The target is a bacterial plasmid stabilization protein.

Target sequence: MLSLDLTKDACKFWRSLDSKQYKQISNKILSLLEDPAPSDLKALQGNDQNFFRVDVGEFRIIYRIEASTLKLALIGRRNDDTVYKQFKRKY

Starting nanobody, numbered sequentially along the chain: EVQLVESGGGLVQAGGSLRLSCAASGFTGSISSATWYRQAPGKEREWVAAINSGGNTFYADSVKGRFTISRDNSKNTVYLQMNSLKPEDTAVYYCNVAIRSLSGRKRSYWGQGTQVTVSS

Co-folded model of the target and the binder:
């Protein structure tokens, strides 16, 4: 099982969700720590830092793996281009 | 019971190649995904490469371009082709295989590990 490292932005977004959505995201994160290559995994195109994305409901999780740590960079809504802008600004 | 057996490790000179195998048996259903990890002495186990059920492959930065993960579902076997080996690739290599049962439940299993030693 991988260790988890969350960014401040990912944590803020996660804490802003209602209880159902919070649980949905929590369950997905735990499954990624056990199996970081789920069937819906996609490599994020257009950067050299080897980021991945997965979707869970209306949400998208962007992460990378360094050694034994899953580094969760961002959580956002799939249809919100601000997630993409935020990602590009930082990565 | 589910068994995973890694093989193909050994001693090789820098610049050489090895092919690791992870053969899975003792289950009904299918392999969903597979991941190779490695652990060098005194270090934490690190993620190396993964292949998902759709056949997409993913690699750690340190091995990208040199290692290739693949699978043969007819043999329930996962492979790691390691080319251009470096001394820093020296480690015990473990496979972790997620197996989906006929009921749809998914569980992951670990192999025993196989030693890879790369000399300069």
């Amino acid at each position: 099982m991988l260790s988890l490292d969350l960014t401040k932005d990912a944590c803020k977004f996660w804490r802003s969700l209602d209880s159902k959505q919070y649980k949905q995201i929590s369950n997905k994160i735990l499954s990624l720590l056990e199996d970081p290559a789920p069937s819906d995994l996609k490599a994020l195109q257009g950067n050299d830092q080897n980021f991945f994305r997965v979707d869970v409901g209306e949400f998208r999780i962007i992460y990378r793996i360094e050694a034994s740590t899953l580094k969760l960079a961002l959580i956002g809504r799939r249809n919100d281009d601000t997630v993409y802008k935020q990602f590009k600004r930082k990565y | 019971e589910v068994q995973l057996v890694e093989s193909g490790g050994g001693l090789v000179q820098a610049g050489g190649s090895l092919r690791l195998s992870c053969a899975a048996s003792g289950f009904t259903g299918s392999i969903s995904s597979a991941t190779w990890y490695r652990q060098a002495p005194g270090k934490e186990r690190e993620w190396v490469a993964a292949i998902n059920s759709g056949g997409n492959t993913f690699y750690a930065d340190s091995v990208k371009g040199r290692f290739t993960i693949s699978r043969d579902n007819s043999k329930n076997t996962v492979y790691l082709q390691m080319n251009s080996l470096k001394p820093e690739d020296t480690a015990v290599y473990y496979c972790n295989v997620a197996i989906r049962s006929l009921s749809g439940r998914k569980r992951s299993y670990w192999g025993q590990g196989t030693q890879v030693t790369v000399s300069s």

All structures here are computer models, and every effect on binding is predicted from them rather than measured.

Q: I'm worried F58Y+S101Y might wreck binding compared with the template, the best design so far. Should I be?

A: Yes, binding is predicted to worsen. In the template, F58 in CDR2 rests against the target's L41 and F52, while S101 in CDR3 makes no lasting contact. The mutant cannot be placed reliably. A hydroxyl may suit that hydrophobic patch poorly, but either tyrosine could be responsible.

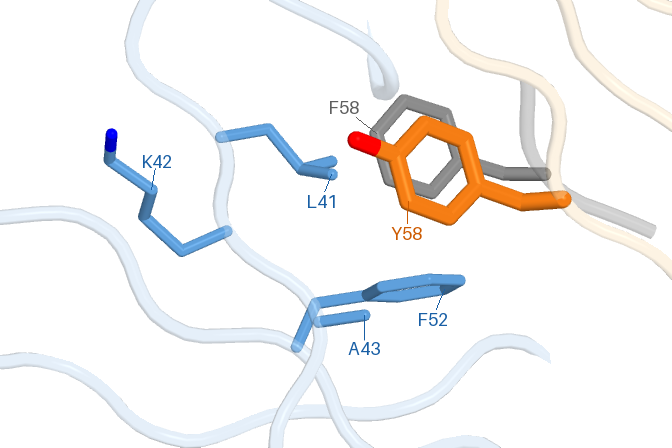
F58Y beside target L41, K42, A43 and F52, with the old side chain gray, the new one orange and target residues blue. Each close-up shows one of several predicted models, with close polar atoms joined by dashes; the description keeps to bonds found in a majority of the models.

Q: Does L102S gain or lose affinity relative to the template?

A: Neither; predicted affinity is roughly conserved. This CDR3 position has no steady hold on the target as leucine or serine. The binder's N52 picks up contact with target A37, to no evident benefit, and the template stays.

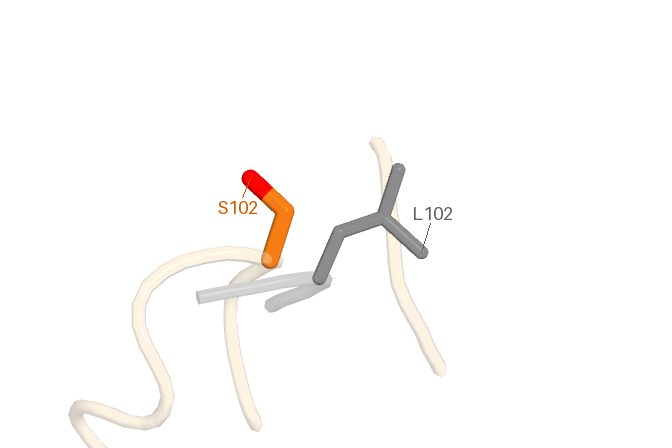
L102S, with no target residue near enough to draw.

Q: Is S101T+L102S expected to enhance or reduce affinity?

A: It is expected to do neither. Both CDR3 positions remain disengaged. Elsewhere, binder N52 and K106 gain packing against target A37 and D35, while binder D61 loses its salt bridge to target R64. These shifts may offset each other, and the mutations are not kept.

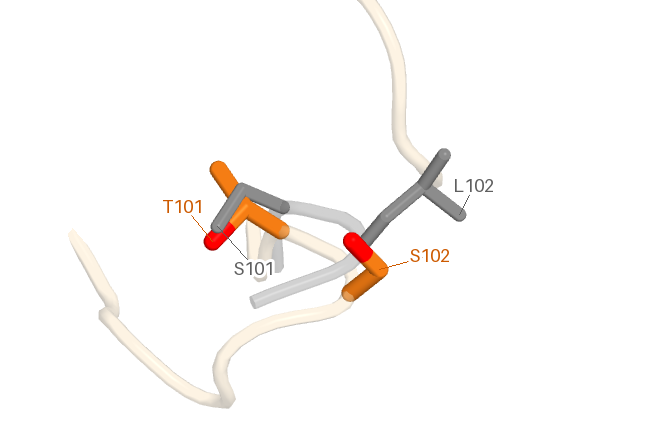
S101T+L102S, with no target residue in range.

Q: True or false: relative to the template, R107Q would favor binding.

A: False; predicted binding is essentially unaffected. Neither arginine nor glutamine at this CDR3 position engages the target consistently, so the charge seems dispensable. The template keeps R107.

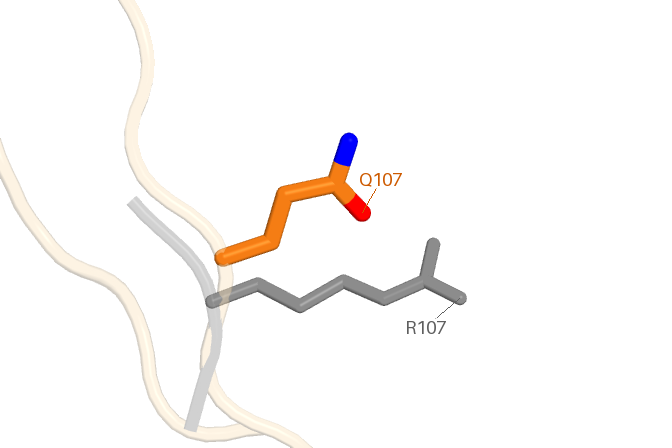
R107Q, with no target residue close enough to show.

Q: Could you tell me whether F58W+Y59W loses or gains affinity?

A: It loses affinity in the prediction. In the template's CDR2, F58 lies against target L41 and F52, and the backbone of Y59 hydrogen-bonds to target N50. With tryptophan at both positions, no dependable binding arrangement emerges. The larger rings may crowd this stretch.

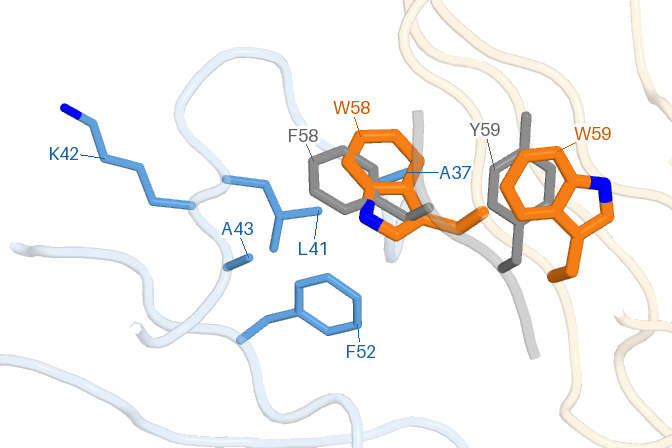
F58W+Y59W near target A37, L41, K42, A43 and F52.

Q: Should I worry that S53P+A98K will damage binding?

A: No, it is predicted to enhance it. In CDR2, S53 only grazes target S39, whereas proline settles against it. In CDR3, A98 hardly reaches target D35, whereas lysine lies along it, although binder K106 loses its salt bridge to that aspartate. Proline may steady the loop and lysine suits an acidic neighbor, but their shares cannot be separated. Both enter the template.

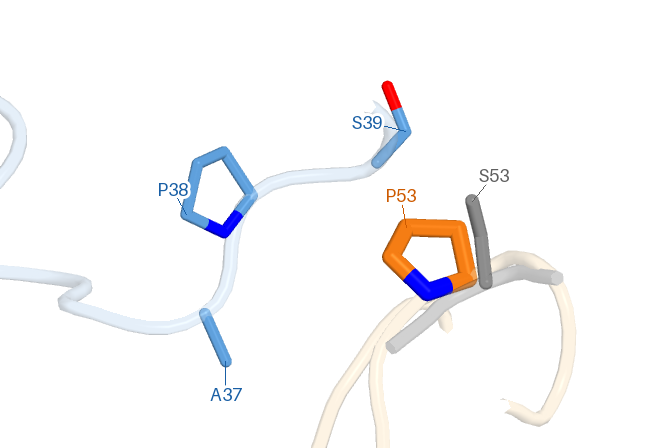
S53P beside target A37, P38 and S39.

Q: Explain whether F58W+Y59D gains or loses affinity compared with the template.

A: It loses a great deal of predicted affinity. The model finds no convincing fit, leaving nothing to confirm the contacts of F58 with target L41 and F52 or of Y59 with target N50. Tryptophan may be too bulky, and aspartate exchanges an aromatic ring for a charge. Either could disturb CDR2.

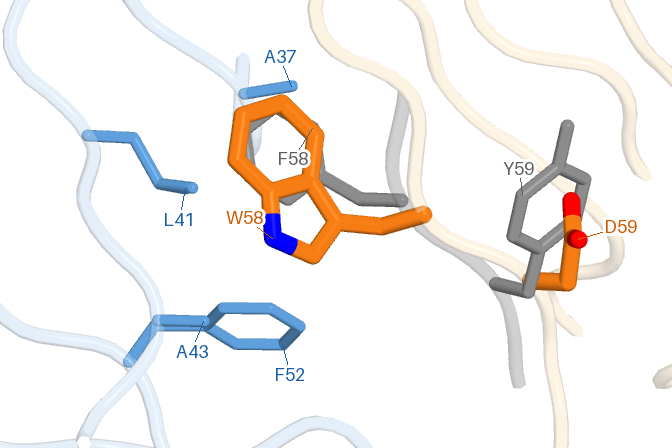
F58W+Y59D near target A37, L41, A43 and F52.

Q: Is N52D+F58S expected to strengthen or weaken binding?

A: It is expected to weaken it sharply. The binder's N52, in CDR2, touches target A37 and S39 and hydrogen-bonds to the backbone of P38. Aspartate cannot donate such a bond, and serine at 58 removes the ring covering target L41 and F52. Both are plausible causes, though the mutant's placement is too uncertain to tell.

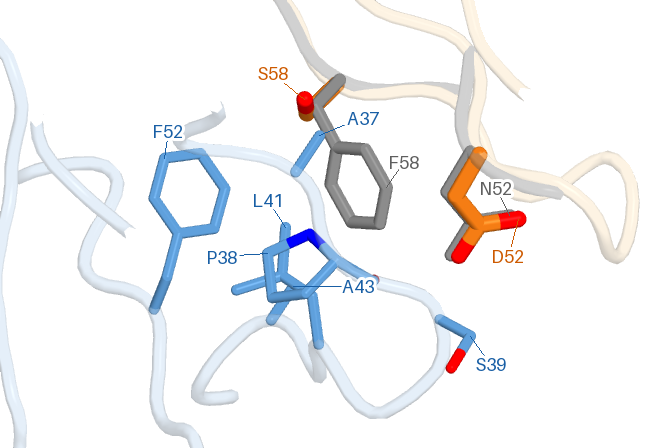
N52D+F58S laid onto the template's pose, near target A37, P38, S39, L41, A43 and F52.

Q: True or false: N52D+K98T would favor binding over the template.

A: False; it is predicted to disfavor binding strongly, with no trustworthy pose. Aspartate again replaces the amide that bonds to the target's P38 backbone, and threonine replaces the lysine lying on target D35. Together they make the binder more negative near an acidic part of the target, which may be the difficulty.

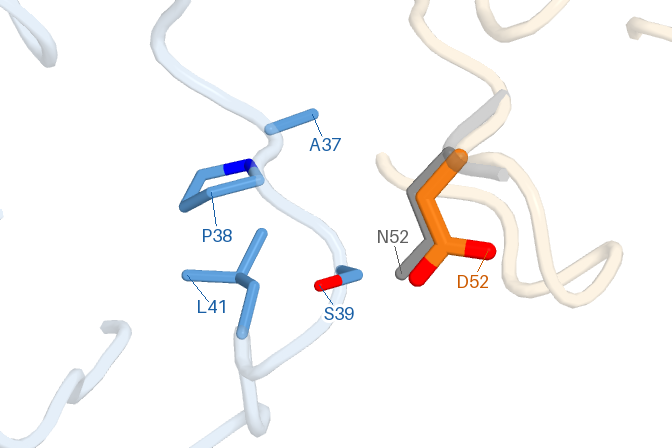
N52D laid onto the template's pose, beside target A37, P38, S39 and L41.

Q: I'd be grateful to know whether P53H+F58Y loses or gains affinity.

A: Predicted affinity falls steeply. The mutations replace the proline against target S39 and the phenylalanine against target L41 and F52, and the mutant finds no settled position. Y58 has now appeared in two weaker mutants, which casts suspicion on it without isolating it.

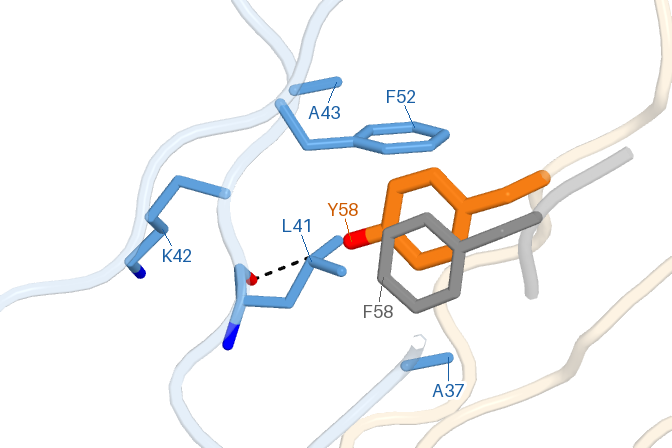
F58Y near target A37, L41, K42, A43 and F52.

Q: I'm concerned that G29L might ruin binding. Should I be?

A: No, predicted binding improves greatly. Position 29, in CDR1, has no stable target contact before or after, so direct contact does not explain the gain. Elsewhere, binder S33 and N52 gain hydrogen bonds to the backbones of target A37 and S39 respectively, and F58 reaches target K42. Replacing a flexible glycine may shape CDR1 so that the binder seats better. L29 joins the template.

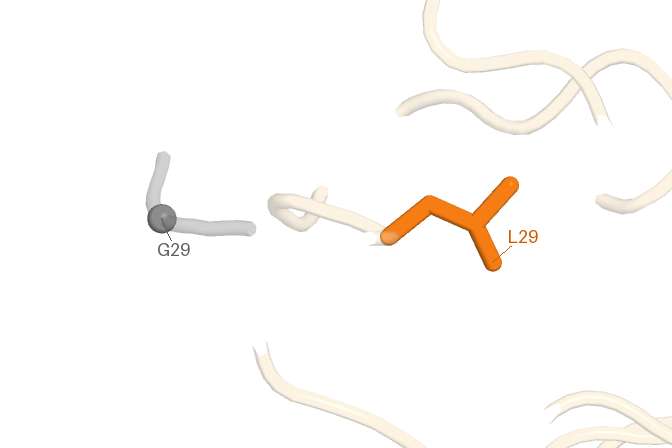
G29L, with the previous binder laid onto the new pose and no target residue near enough to draw.

Q: Does N52V+I99L gain or lose affinity against this template?

A: It gains affinity in the model. The binder's N52 gives up its hydrogen bond to the backbone of target S39, and valine only brushes target A37, P38, S39 and L41. Position 99 in CDR3 stays out of steady contact. A small nonpolar side chain may suit this largely nonpolar stretch, but the contacts offer no clear explanation. Both mutations are carried forward.

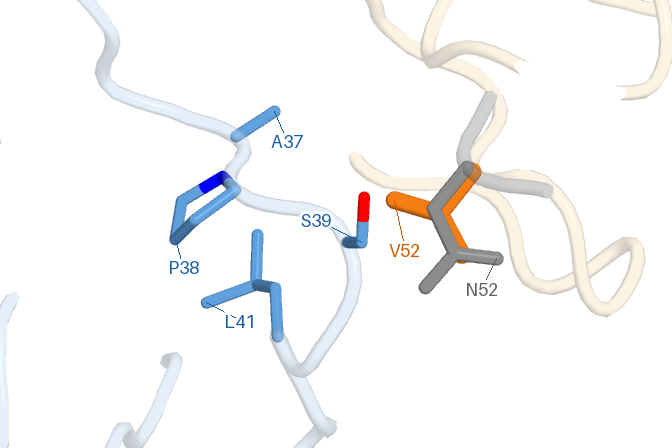
N52V beside target A37, P38, S39 and L41.

Q: Is P53L+F58R expected to raise or lower affinity?

A: It is expected to lower it greatly, and no credible complex is found. The template's F58 now spans target L41, K42, A43 and F52. Arginine would bring a positive charge to a mostly hydrophobic patch beside a lysine, while leucine gives up the rigidity of P53 next to target S39. Either could be costly.

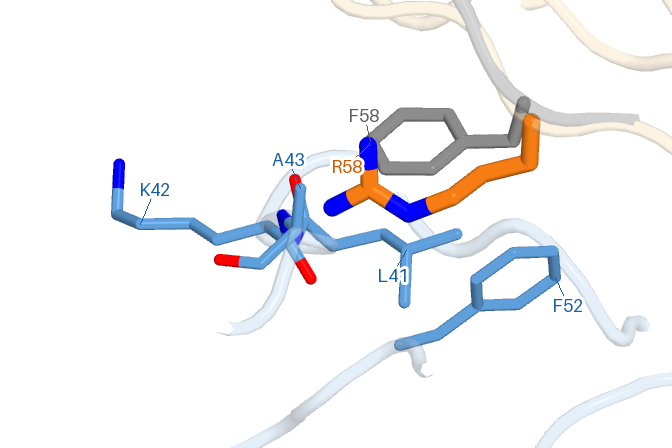
F58R laid onto the template's pose, near target L41, K42, A43 and F52.

Q: True or false: I31L+P53S would bind better than the template.

A: False; it is predicted to bind worse. Restoring serine at 53 reduces the packing against target S39 to a glancing touch. Position 31 in CDR1 makes no regular contact either way, but nearby S33 loses its hydrogen bond to the target's A37 backbone. This fits a useful role for proline, though I31L may contribute to the loss.

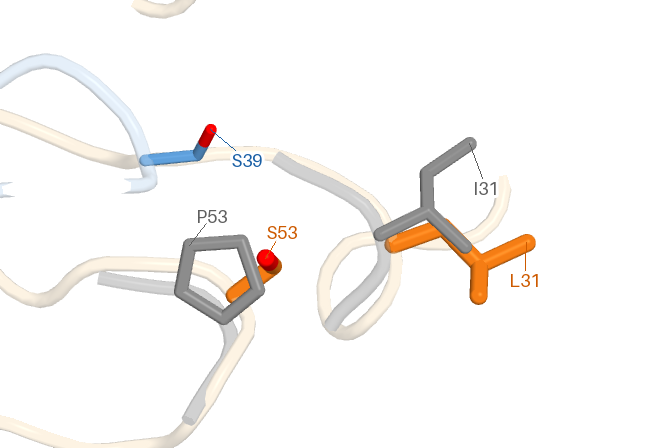
I31L+P53S, shown with target S39.

Q: Would you tell me whether P53Y+K98Y loses or gains affinity?

A: It suffers a large predicted loss. Y53 scarcely meets target S39, and Y98 still lies against target E34 and D35 but lacks lysine's complementary charge. In the framework, D61 loses its backbone hydrogen bond with target I65, and K64 loses its packing on target N50. D61 also leaves the like-charged target E66, but that relief is apparently not enough.

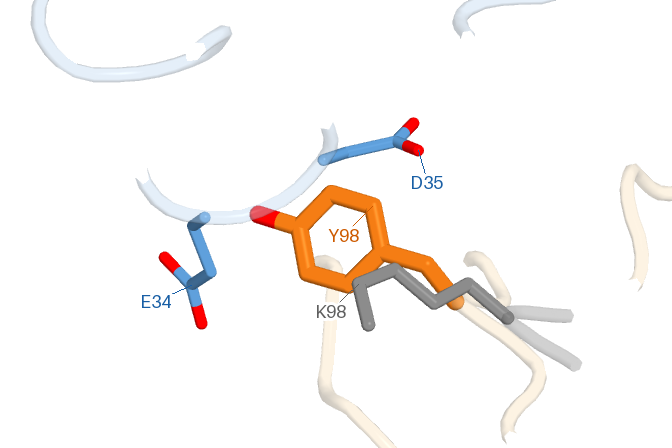
K98Y beside target E34 and D35.

Q: Should I be worried that A50P+P53F will spoil binding?

A: Yes, binding is predicted to worsen severely. The binder's A50, at the start of CDR2, lightly touches target A37, and P53 sits against target S39. The mutant's position is unresolved. Proline at 50 removes a backbone hydrogen-bond donor and could distort the strand, while phenylalanine may be too large for 53.

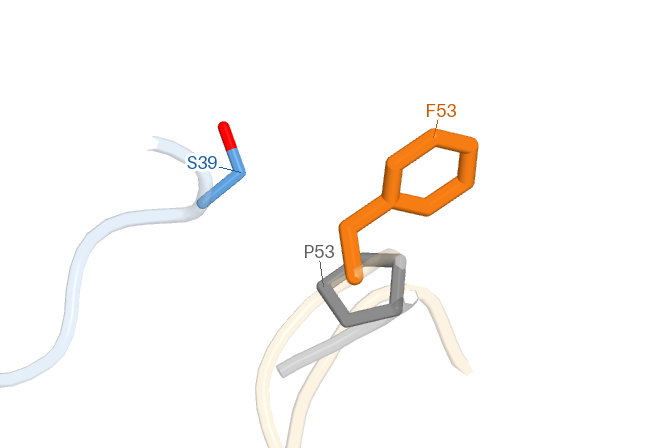
P53F beside target S39.

Q: Explain whether V52M+P53Y gains or loses affinity relative to the template.

A: It loses heavily in predicted affinity. The compact V52 and P53 lie along the target loop from A37 to L41, and with larger side chains the model cannot settle on a pose. Crowding is a reasonable guess, though neither mutation is tested alone.

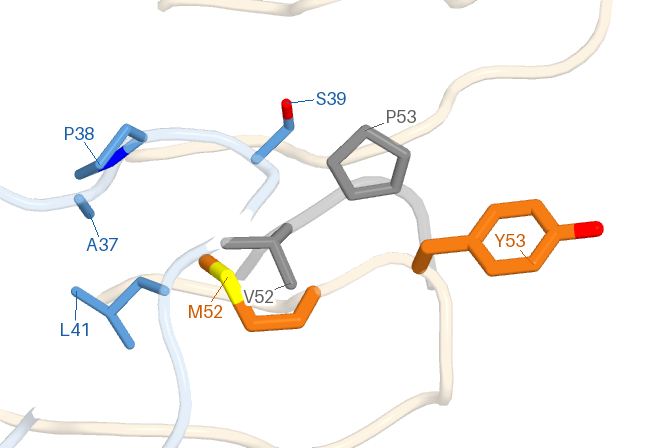
V52M+P53Y near target A37, P38, S39 and L41.

Q: Is S33T+F58L expected to enhance or reduce affinity?

A: It is expected to reduce it greatly. In CDR1, T33 keeps the hydrogen bond to the target's A37 backbone and adds packing there. L58 touches target A37, L41 and F52 but no longer K42 or A43. Binder N56 gains a bond to the target's L41 backbone, yet the framework loosens: E44 loses its hydrogen bond to target S68, and W47 loses both its packing on target F52 and its backbone bond with A67. The local changes may tilt the binder away from these anchors.

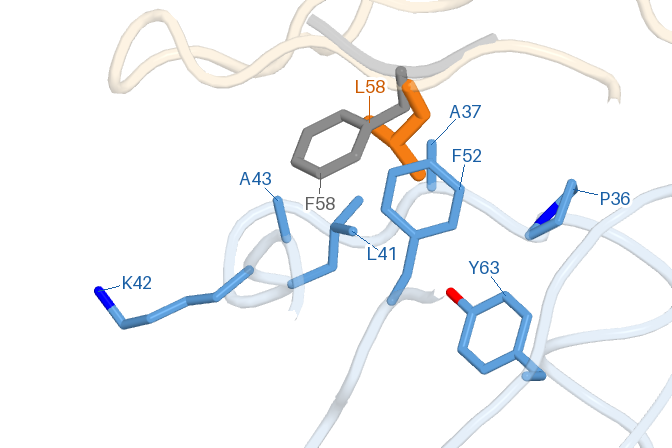
F58L among target P36, A37, L41, K42, A43, F52 and Y63.

The best design overall carries G29L+N52V+S53P+A98K+I99L. It has a confidently modelled interface and is predicted to bind far better than the starting nanobody.

Final sequence: EVQLVESGGGLVQAGGSLRLSCAASGFTLSISSATWYRQAPGKEREWVAAIVPGGNTFYADSVKGRFTISRDNSKNTVYLQMNSLKPEDTAVYYCNVKLRSLSGRKRSYWGQGTQVTVSS

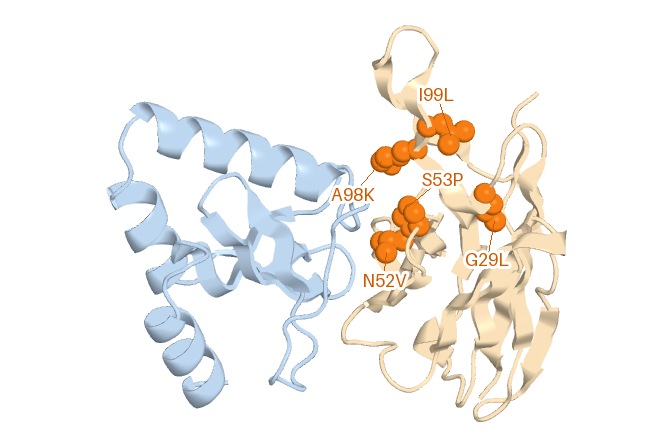
The final complex, with the target pale blue, the binder pale orange and side chains that differ from the start as orange spheres.

The predictions favor a binder that covers the target's hydrophobic surface with aromatic rings: W47 against target P36, F52 and I65, and F58 against target L41, K42, A43 and F52. Around them, binder E44 bonds to target S68, E46 rests on A67, and W47 and D61 pair their backbones with A67 and I65. Binder D61 also forms a salt bridge with target R64, and binder Y59, D61 and K64 bond to target N50.

Along the target's A37 to L41 loop, the models favor compact side chains: serine at 33, valine at 52 and proline at 53. Near the acidic E34 and D35 they favor positive charge, from K98 and from K106, whose salt bridge to D35 is present in the final design. Leucine at 29 brings a large predicted gain, apparently indirectly, while the substitutions in the neutral mutants at 101, 102 and 107 matter little.

The changes to avoid are replacing F58, putting aspartate or methionine at 52, putting bulky residues at 53 and giving up K98. Each appears only in mutants predicted to bind worse, but always alongside a second mutation, so its individual cost remains an inference.